# Design review: a nanobody against an IPExxxVDY family protein

The target is an IPExxxVDY family protein from Flavobacteriaceae, or possibly one domain of it.

Target sequence: MQIHSLTLDDFSSSNYSLIGIHSTVEDYRLAYFLNLHLQLNLKRSKLDIDLKRKGIDAFFSLYEFTHNTTENSWYLISNYHKNKVVGNNLSLFSESQTVTYLLPERKKVDYFLKLEGDFNSVIINQTIEKINKISQVITSYSIDTNKLKSKESLIF

Starting nanobody: EVQLVESGGGLVQAGGSLRLSCAASGFTLSLYAMDWYRQAPGKQRVVVASITTRGRAKYSNSVKGRFTISRDNAKNTVYLQMNSLKPEDTAVYYCAARPRGTALGSENHYWGQGTQVTVSS

The predicted pose of the binder on its target:
Amino acid sequence: MQIHSLTLDDFSSSNYSLIGIHSTVEDYRLAYFLNLHLQLNLKRSKLDIDLKRKGIDAFFSLYEFTHNTTENSWYLISNYHKNKVVGNNLSLFSESQTVTYLLPERKKVDYFLKLEGDFNSVIINQTIEKINKISQVITSYSIDTNKLKSKESLIF
Amino acid sequence: EVQLVESGGGLVQAGGSLRLSCAASGFTLSLYAMDWYRQAPGKQRVVVASITTRGRAKYSNSVKGRFTISRDNAKNTVYLQMNSLKPEDTAVYYCAARPRGTALGSENHYWGQGTQVTVSS
């Protein structure tokens, strides 16, 4: 059964911004550096982001933090999930991991930082500047969510 | 066993109102995001309203301002209040549940059986 998500106009009142982060470090290490440089308390969620697409289950790591007073929320989300395929084929050494992306239109992004709440462009730019000072981060930048095709994957 | 049972559908004249209910059993509603979908004859099933575990509601443009999704975690029930109904709202309406962390675009939903809403002109 084909399921269509909400249209872009249905999210026009959305209170989130999206930052792409290019980094080769593991999710728990990136969360630690983000906590240090951004004064956050990101913690691993008990539940990963669960996405089943074309019959394939994928799970994306999630770290979250919500300020008690402002209720602003921060989410660190991995963009890919590697499924190991048990080889029924002759060549077990050609076992390539099946990779599922949370946002397939942004395959080069390793992590997303989703900011939900009252964040203006000044705060977003300052956040990007601080992330870019982390030596384990290659680069980071704001992502225009209006141009995303898979934005329903960011509603969890 | 997870079950979702929709009720409150029926025949109504244009301009009228209906309140759909979705009673959940077999799970704690507060741990689930809840969605309402509809499927008009010959059309694809489309989402019209969604409410997160935190209570944030979103709507399709076709129903925004007329429909209100709400949840009552104590009664394990989600509602869709439908006002100012139009003939184009005629469809089977389905309740769907997503465990916390399940993306809206995921195929990993629990579904109700649906309830028919018919709006006559």
């Amino acid at each position: 059964m084909q399921i269509h998500s909400l249209t872009l106009d249905d999210f026009s009142s959305s209170n989130y911004s999206l930052i792409g982060i290019h980094s080769t470090v593991e999710d728990y290490r990136l969360a630690y550096f983000l906590n240090l440089h951004l004064q956050l308390n990101l913690k691993r969620s008990k539940l990963d982001i669960d996405l089943k697409r074309k019959g394939i289950d994928a799970f994306f790591s999630l770290y979250e933090f919500t300020h008690n007073t402002t209720e602003n929320s921060w989410y660190l989300i991995s963009n890919y999930h590697k499924n190991k395929v048990v080889g029924n084929n002759l060549s077990l050494f050609s076992e390539s991991q099946t990779v599922t992306y949370l946002l397939p239109e942004r395959k080069k992004v390793d992590y997303f930082l989703k900011l939900e709440g009252d964040f203006n462009s000044v705060i977003i730019n300052q956040t990007i500047e601080k992330i870019n000072k982390i030596s384990q981060v290659i680069t980071s930048y704001s992502i225009d969510t209006n141009k995303l095709k898979s934005k329903e994957s960011l509603i969890f | 066993e997870v079950q979702l049972v929709e009720s409150g559908g029926g025949l109504v004249q244009a301009g009228g109102s209906l309140r759909l209910s979705c009673a959940a059993s077999g799970f704690t509603l507060s741990l689930y995001a809840m969605d309402w979908y509809r499927q008009a004859p010959g059309k694809q099933r489309v989402v019209v309203a969604s409410i997160t575990t935190r209570g944030r509601a979103k709507y399709s443009n076709s129903v925004k301002g007329r429909f209100t999704i709400s949840r009552d975690n104590a009664k394990n029930t989600v509602y869709l209040q439908m006002n100012s109904l139009k003939p184009e709202d005629t469809a089977v309406y389905y309740c769907a549940a997503r465990p916390r962390g399940t993306a809206l675009g995921s195929e990993n939903h629990y579904w109700g059986q649906g309830t028919q809403v018919t709006v006559s002109s």

The site spans the target's N-terminal region, a strand from Ile49 to Arg53, the acidic Glu64 and Glu116, and the C-terminal residues Glu152 to Phe156. Numbering is sequential along each chain, and residues below belong to the nanobody unless marked as the target's.

All structures and outcomes here come from prediction, not measurement. Each variant is compared with its parent, the best design up to that point.

## 1. Positions 106, 107 and 108

Swapping serine 106 to glycine, glutamate 107 to aspartate and asparagine 108 to glycine is predicted to be harmful. In the parent, this CDR3 stretch follows target Asp50 to Gly55, hydrogen bonding mostly to backbone. The variant cannot be placed reliably, perhaps because the glycines loosen the loop.

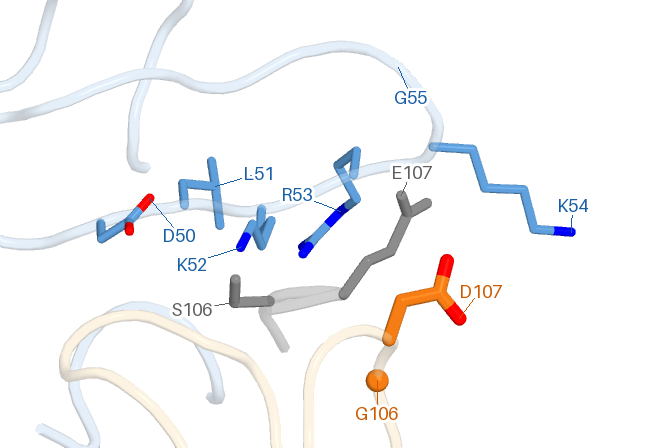
Glutamate 107 to aspartate and serine 106 to glycine, with old side chains gray, new ones orange and target Asp50 to Gly55 blue. Here and below, any dashes link polar atoms that lie close in one sampled model; the description keeps to bonds found in a majority of the models.

## 2. Position 103

Alanine 103 to valine, in CDR3, leaves the modelled interface about the same. Valine keeps the backbone bond to target Asp50 and adds packing on target Leu51, but Ser106 loses its own contact with that leucine, which may offset the gain. The parent stays.

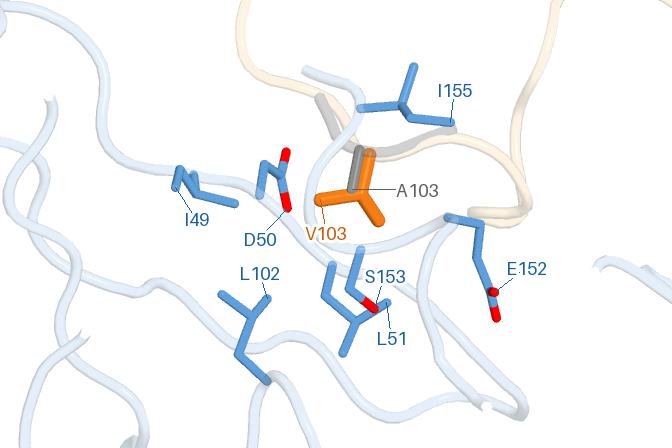
Alanine 103 to valine, beside target Asp50, Leu51 and Ser153.

## 3. Positions 33 and 57

With alanine 33 to asparagine in CDR1 and alanine 57 to proline in CDR2, the variant is expected to be a much stronger binder. Neither alanine has a steady partner. Asn33 hydrogen bonds to the backbone of target Phe156, and Arg54 gains a salt bridge to target Glu64. Pro57 only grazes target Asn15 but may stiffen CDR2. Credit cannot be divided, and both swaps carry forward.

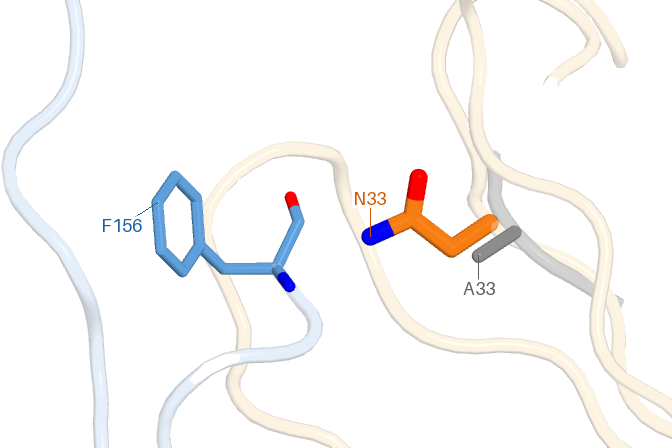
Alanine 33 to asparagine, beside target Phe156.

## 4. Position 106

Serine 106 to tyrosine makes the modelled interface deteriorate sharply. Serine sits against target Leu51 and hydrogen bonds to the backbone of target Lys52. Tyrosine yields no dependable binding mode, and its ring is probably too large for such a close approach.

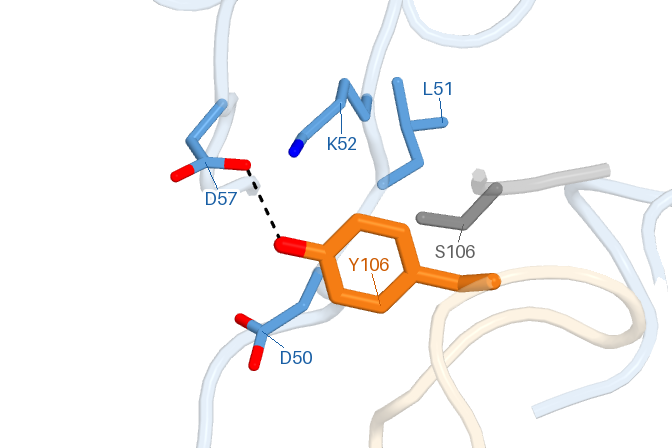
Serine 106 to tyrosine, near target Asp50, Leu51 and Lys52.

## 5. Positions 59, 100 and 104

Together, tyrosine 59 to leucine, arginine 100 to threonine and leucine 104 to isoleucine are predicted to be very harmful. In the parent, Tyr59 brushes target Phe11, Arg100 pairs with target Glu64, and Leu104 lies against target Phe11, Glu152 and Ile155. Losing the salt bridge is a plausible cause, though the variant's placement is too uncertain to tell.

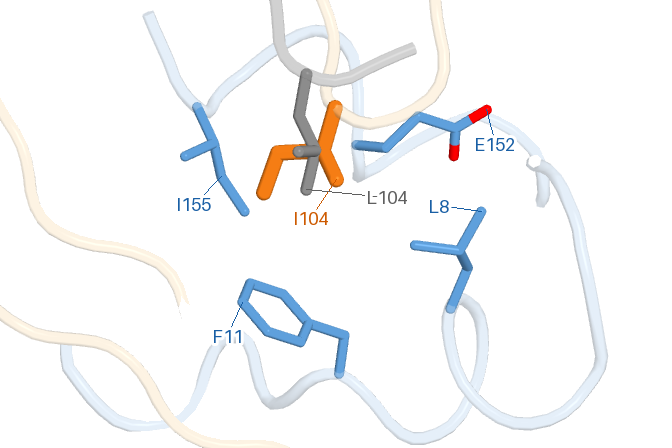
Leucine 104 to isoleucine, overlaid on the parent's pose near target Phe11, Glu152 and Ile155.

## 6. Positions 54, 56 and 103

Arginine 54 to serine, arginine 56 to tyrosine and alanine 103 to valine are expected to give a much weaker binder. CDR2 loses its salt bridges to target Glu64 and Glu116, and Tyr56's new contacts with target Asn15 apparently do not compensate. Since valine alone is harmless in variant 2, the CDR2 swaps are the likelier cause.

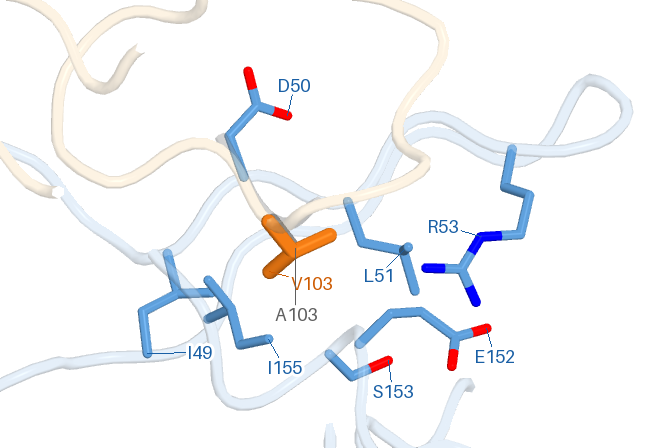
Alanine 103 to valine, with target Asp50, Leu51, Arg53 and Ser153.

## 7. Positions 54 and 106

After arginine 54 to histidine and serine 106 to glutamine, the modelled interface deteriorates greatly. No trustworthy complex emerges. Histidine, shorter and mostly neutral, is unlikely to keep the salt bridge to target Glu64, while glutamine may crowd the target strand at Leu51.

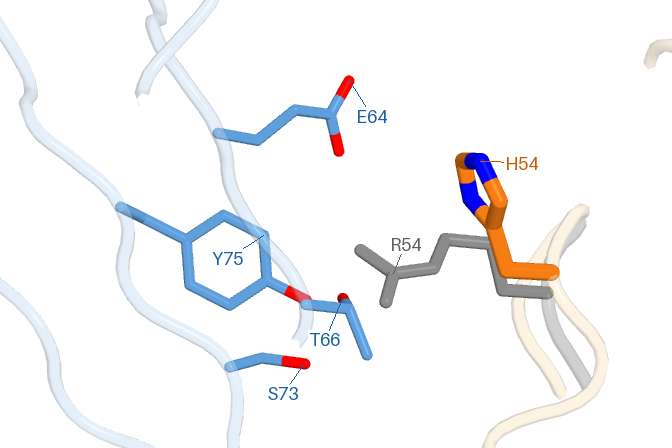
Arginine 54 to histidine, near target Glu64, Thr66 and Tyr75.

## 8. Position 56

Arginine 56 to lysine is predicted to be harmless, though it is not kept. Lysine gives up the salt bridge to target Glu116 and a hydrogen bond to the backbone of target Glu71, and merely skims target Asn15. Those bonds therefore seem dispensable, which shifts suspicion in variant 6 toward the loss of Arg54.

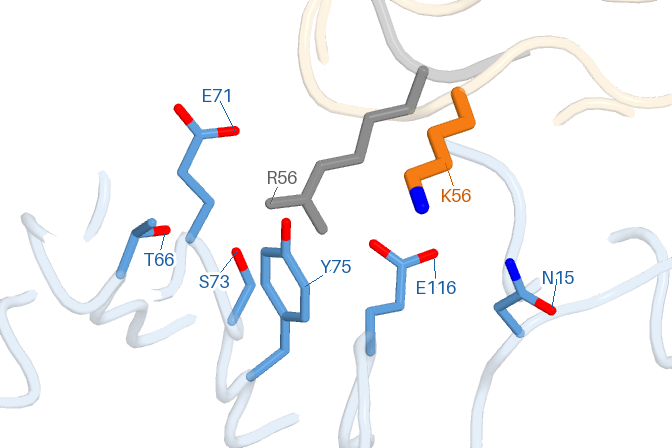
Arginine 56 to lysine, with target Asn15, Glu71 and Glu116.

## 9. Positions 105 and 106

Combining glycine 105 to tryptophan with serine 106 to leucine is predicted to do substantial harm. Gly105 lightly touches target Leu51, Lys52 and Glu152 in the parent, while the variant's position is unresolved. Both swaps add bulk, and leucine lacks the hydroxyl that bonds to the target backbone.

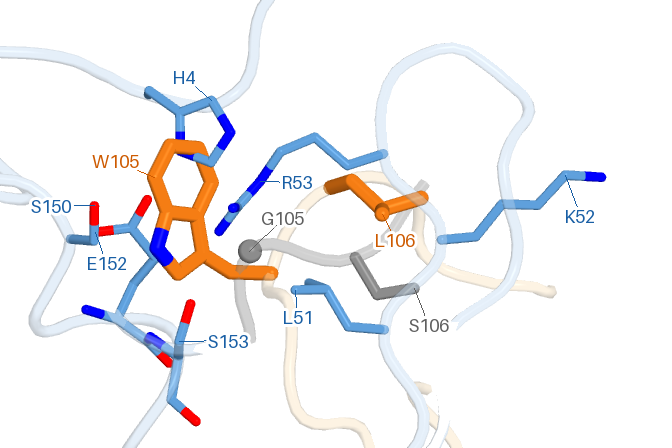
Glycine 105 to tryptophan and serine 106 to leucine, overlaid on the parent's pose near target Leu51, Lys52 and Glu152.

## 10. Positions 98 and 102

With arginine 98 to isoleucine and threonine 102 to histidine, both in CDR3, a far weaker binder is expected. Arg98 donates a hydrogen bond to the backbone of target Ile155, which isoleucine's side chain cannot do. Thr102 makes only glancing contacts, but histidine may not fit there. Without a reliable complex, either could be responsible.

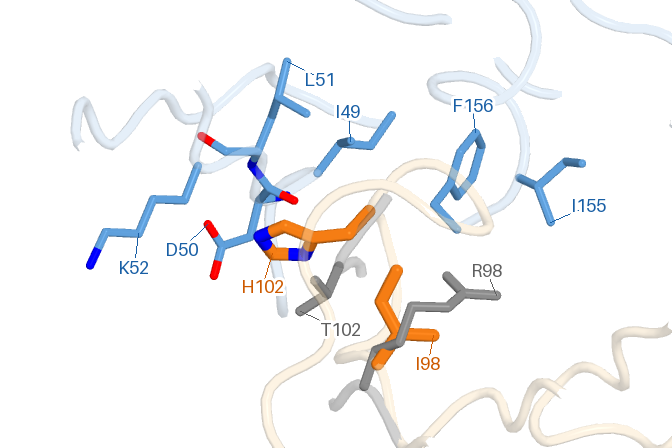
Threonine 102 to histidine and arginine 98 to isoleucine, overlaid on the parent's pose near target Asp50, Ile155 and Phe156.

## 11. Positions 102, 104 and 105

Threonine 102 to valine, leucine 104 to glutamate and glycine 105 to proline cause the modelled interface to deteriorate severely. The variant finds no convincing placement. Glutamate would put a charge against hydrophobic target Phe11 and Ile155, near acidic target Glu152, and proline may distort the neighbouring backbone bonds.

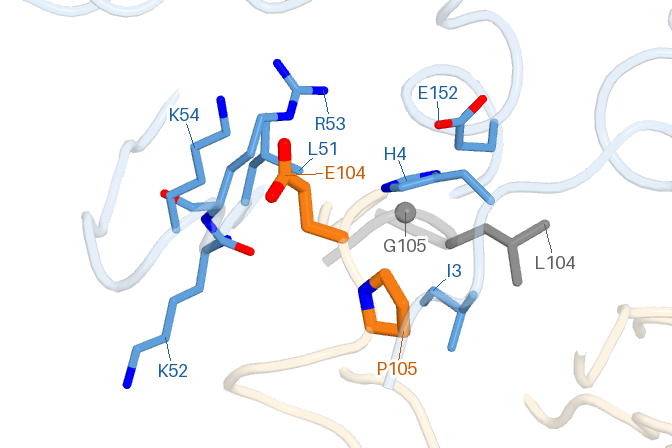
Leucine 104 to glutamate and glycine 105 to proline, overlaid on the parent's pose near target Leu51, Arg53 and Glu152.

## 12. Positions 56, 103 and 109

Arginine 56 to histidine, alanine 103 to valine and histidine 109 to arginine are jointly predicted to be helpful. Val103 again reaches target Leu51, this time without Ser106 losing that contact. His56 gives up the salt bridge to target Glu116, and Arg109 just reaches target Ile3. Elsewhere, Ser60 meets target Asp10 and Thr102 hydrogen bonds to target Asp50. No single swap can claim the gain, and all three enter the parent.

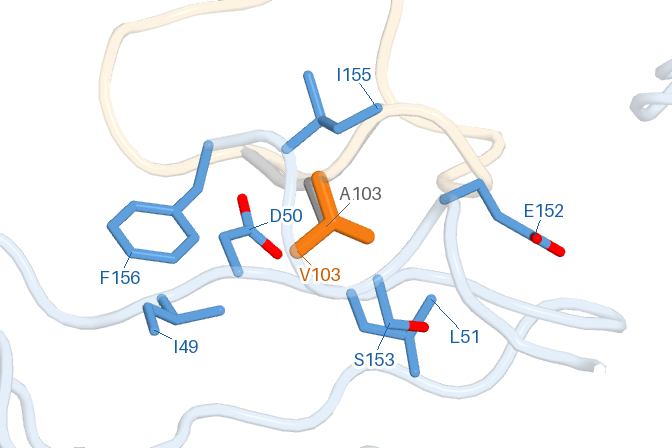
Alanine 103 to valine, among target Asp50, Leu51, Ser153 and Ile155.

## 13. Position 58

On swapping lysine 58 to tyrosine in CDR2, the modelled interface improves. Tyrosine retains the packing against target Phe11 and Ile155, adds target Tyr16, and hydrogen bonds to target Lys114 and Glu116. A ring tipped with a hydroxyl seems to suit this hydrophobic patch with its charged rim, even though some CDR3 contacts are lost. This variant becomes the parent.

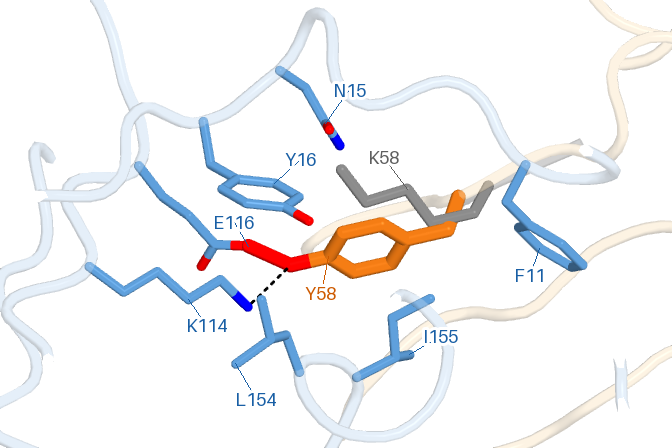
Lysine 58 to tyrosine, with target Phe11, Tyr16, Lys114, Glu116 and Ile155.

## 14. Positions 50, 101 and 103

Serine 50 to methionine, glycine 101 to asparagine and valine 103 to isoleucine leave predicted binding essentially unchanged. Met50 settles against target Phe11 and Ile155, Asn101 adds hydrogen bonds to target Ser45 and Leu47, and Ile103 behaves like valine. The contacts do not explain why these additions bring no benefit. The parent is retained.

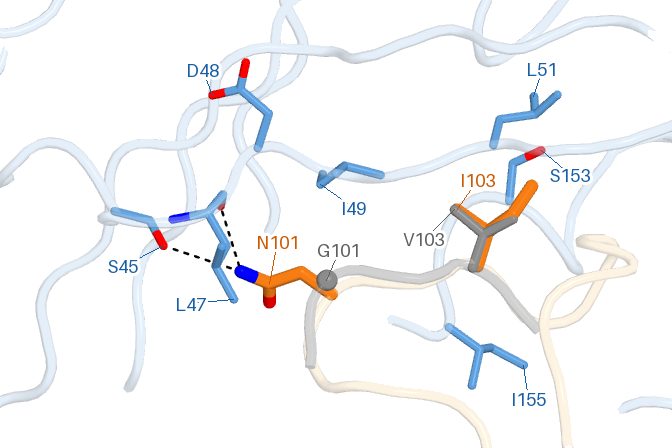
Valine 103 to isoleucine and glycine 101 to asparagine, near target Ser45, Leu47 and Leu51.

## 15. Positions 58 and 103

The variant with tyrosine 58 to lysine and valine 103 to serine is expected to be a weaker binder. Lysine forms a salt bridge with target Glu116 but loses target Tyr16 and Lys114. Serine trades packing on target Leu51 for hydrogen bonds to the backbone of target Glu152 and Ser153. Given variant 13, removing the tyrosine could account for the decline.

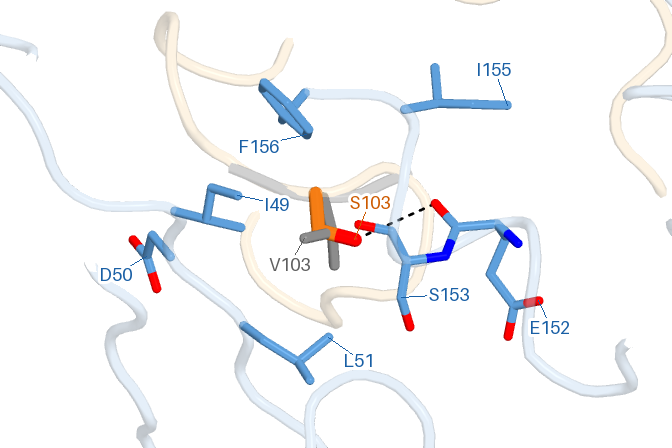
Valine 103 to serine, beside target Leu51, Glu152 and Ser153.

## 16. Position 104

By itself, leucine 104 to isoleucine is predicted to be harmless, and the parent stands. Isoleucine covers the same target residues, Phe11, Glu152 and Ile155, while dropping the backbone bond to the last. Although the parent differs, this suggests that variant 5 suffers from its swaps at 59 or 100.

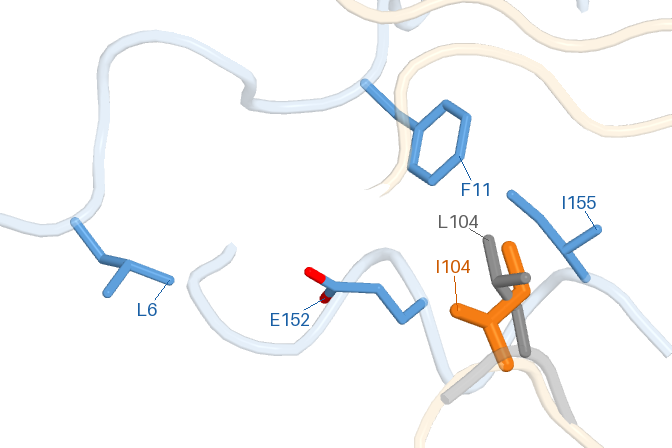
Leucine 104 to isoleucine, with target Leu6, Phe11, Glu152 and Ile155.

## 17. Positions 103 and 105

With valine 103 to serine and glycine 105 to tryptophan, the modelled interface holds about level, and neither swap is kept. Ser103 no longer packs against target Leu51, but Trp105 lies across target Leu51, Arg53 and Glu152, possibly compensating. Tryptophan can thus fit here, making Leu106 the likelier problem in variant 9.

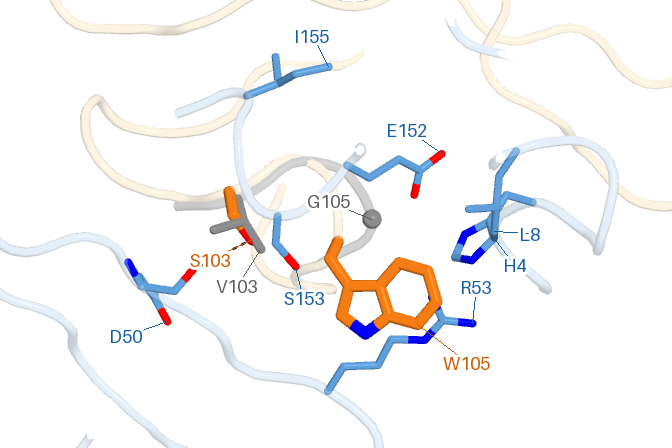
Valine 103 to serine and glycine 105 to tryptophan, near target Asp50, Arg53 and Glu152.

## 18. Positions 54, 98 and 101

Swapping arginine 54 to glutamate, arginine 98 to tyrosine and glycine 101 to leucine is predicted to be highly harmful. No credible complex forms in the model. Glutamate would probably repel target Glu64, and both arginines' hydrogen bonds to the target's C-terminal backbone are removed. Leucine might also disturb the backbone pairing with target Asp50, although asparagine is tolerated there.

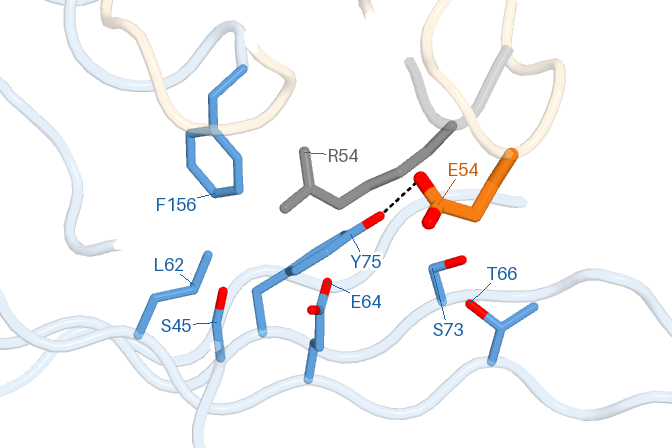
Arginine 54 to glutamate, near target Glu64, Tyr75 and Phe156.

## The resulting design

Variant 13 is the best overall and is expected to be a much stronger binder than the start. It carries Asn33, His56, Pro57, Tyr58, Val103 and Arg109.

Final sequence: EVQLVESGGGLVQAGGSLRLSCAASGFTLSLYNMDWYRQAPGKQRVVVASITTRGHPYYSNSVKGRFTISRDNAKNTVYLQMNSLKPEDTAVYYCAARPRGTVLGSENRYWGQGTQVTVSS

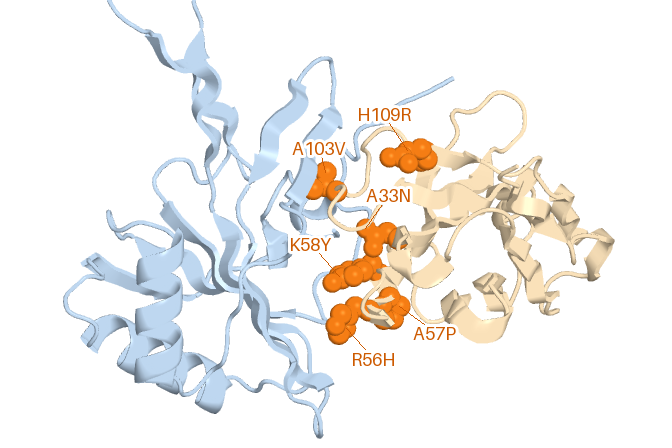
The final complex, with the target pale blue, the nanobody pale orange and side chains that differ from the start as orange spheres.

## What this target wants

The predictions favor a CDR3 that pairs with the backbone of target Asp50 through positions 101 and 103, with a small serine at 106 and leucine or isoleucine at 104. Positions 103 and 105 allow some variety. In CDR2, they favor tyrosine at 58, against target Phe11, Tyr16 and Ile155, while position 56 need not be arginine. Asn33 and Pro57 are favored as a pair.

Arginines at 54 and 100 meet target Glu64, and Arg98 holds the target's C-terminal backbone. Every variant lacking one of them is predicted to be much weaker, though each also carries other swaps. The predictions argue against removing these arginines, against bulk at 106 and, less certainly, against glycines at 106 and 108 or an acidic 104 beside a proline.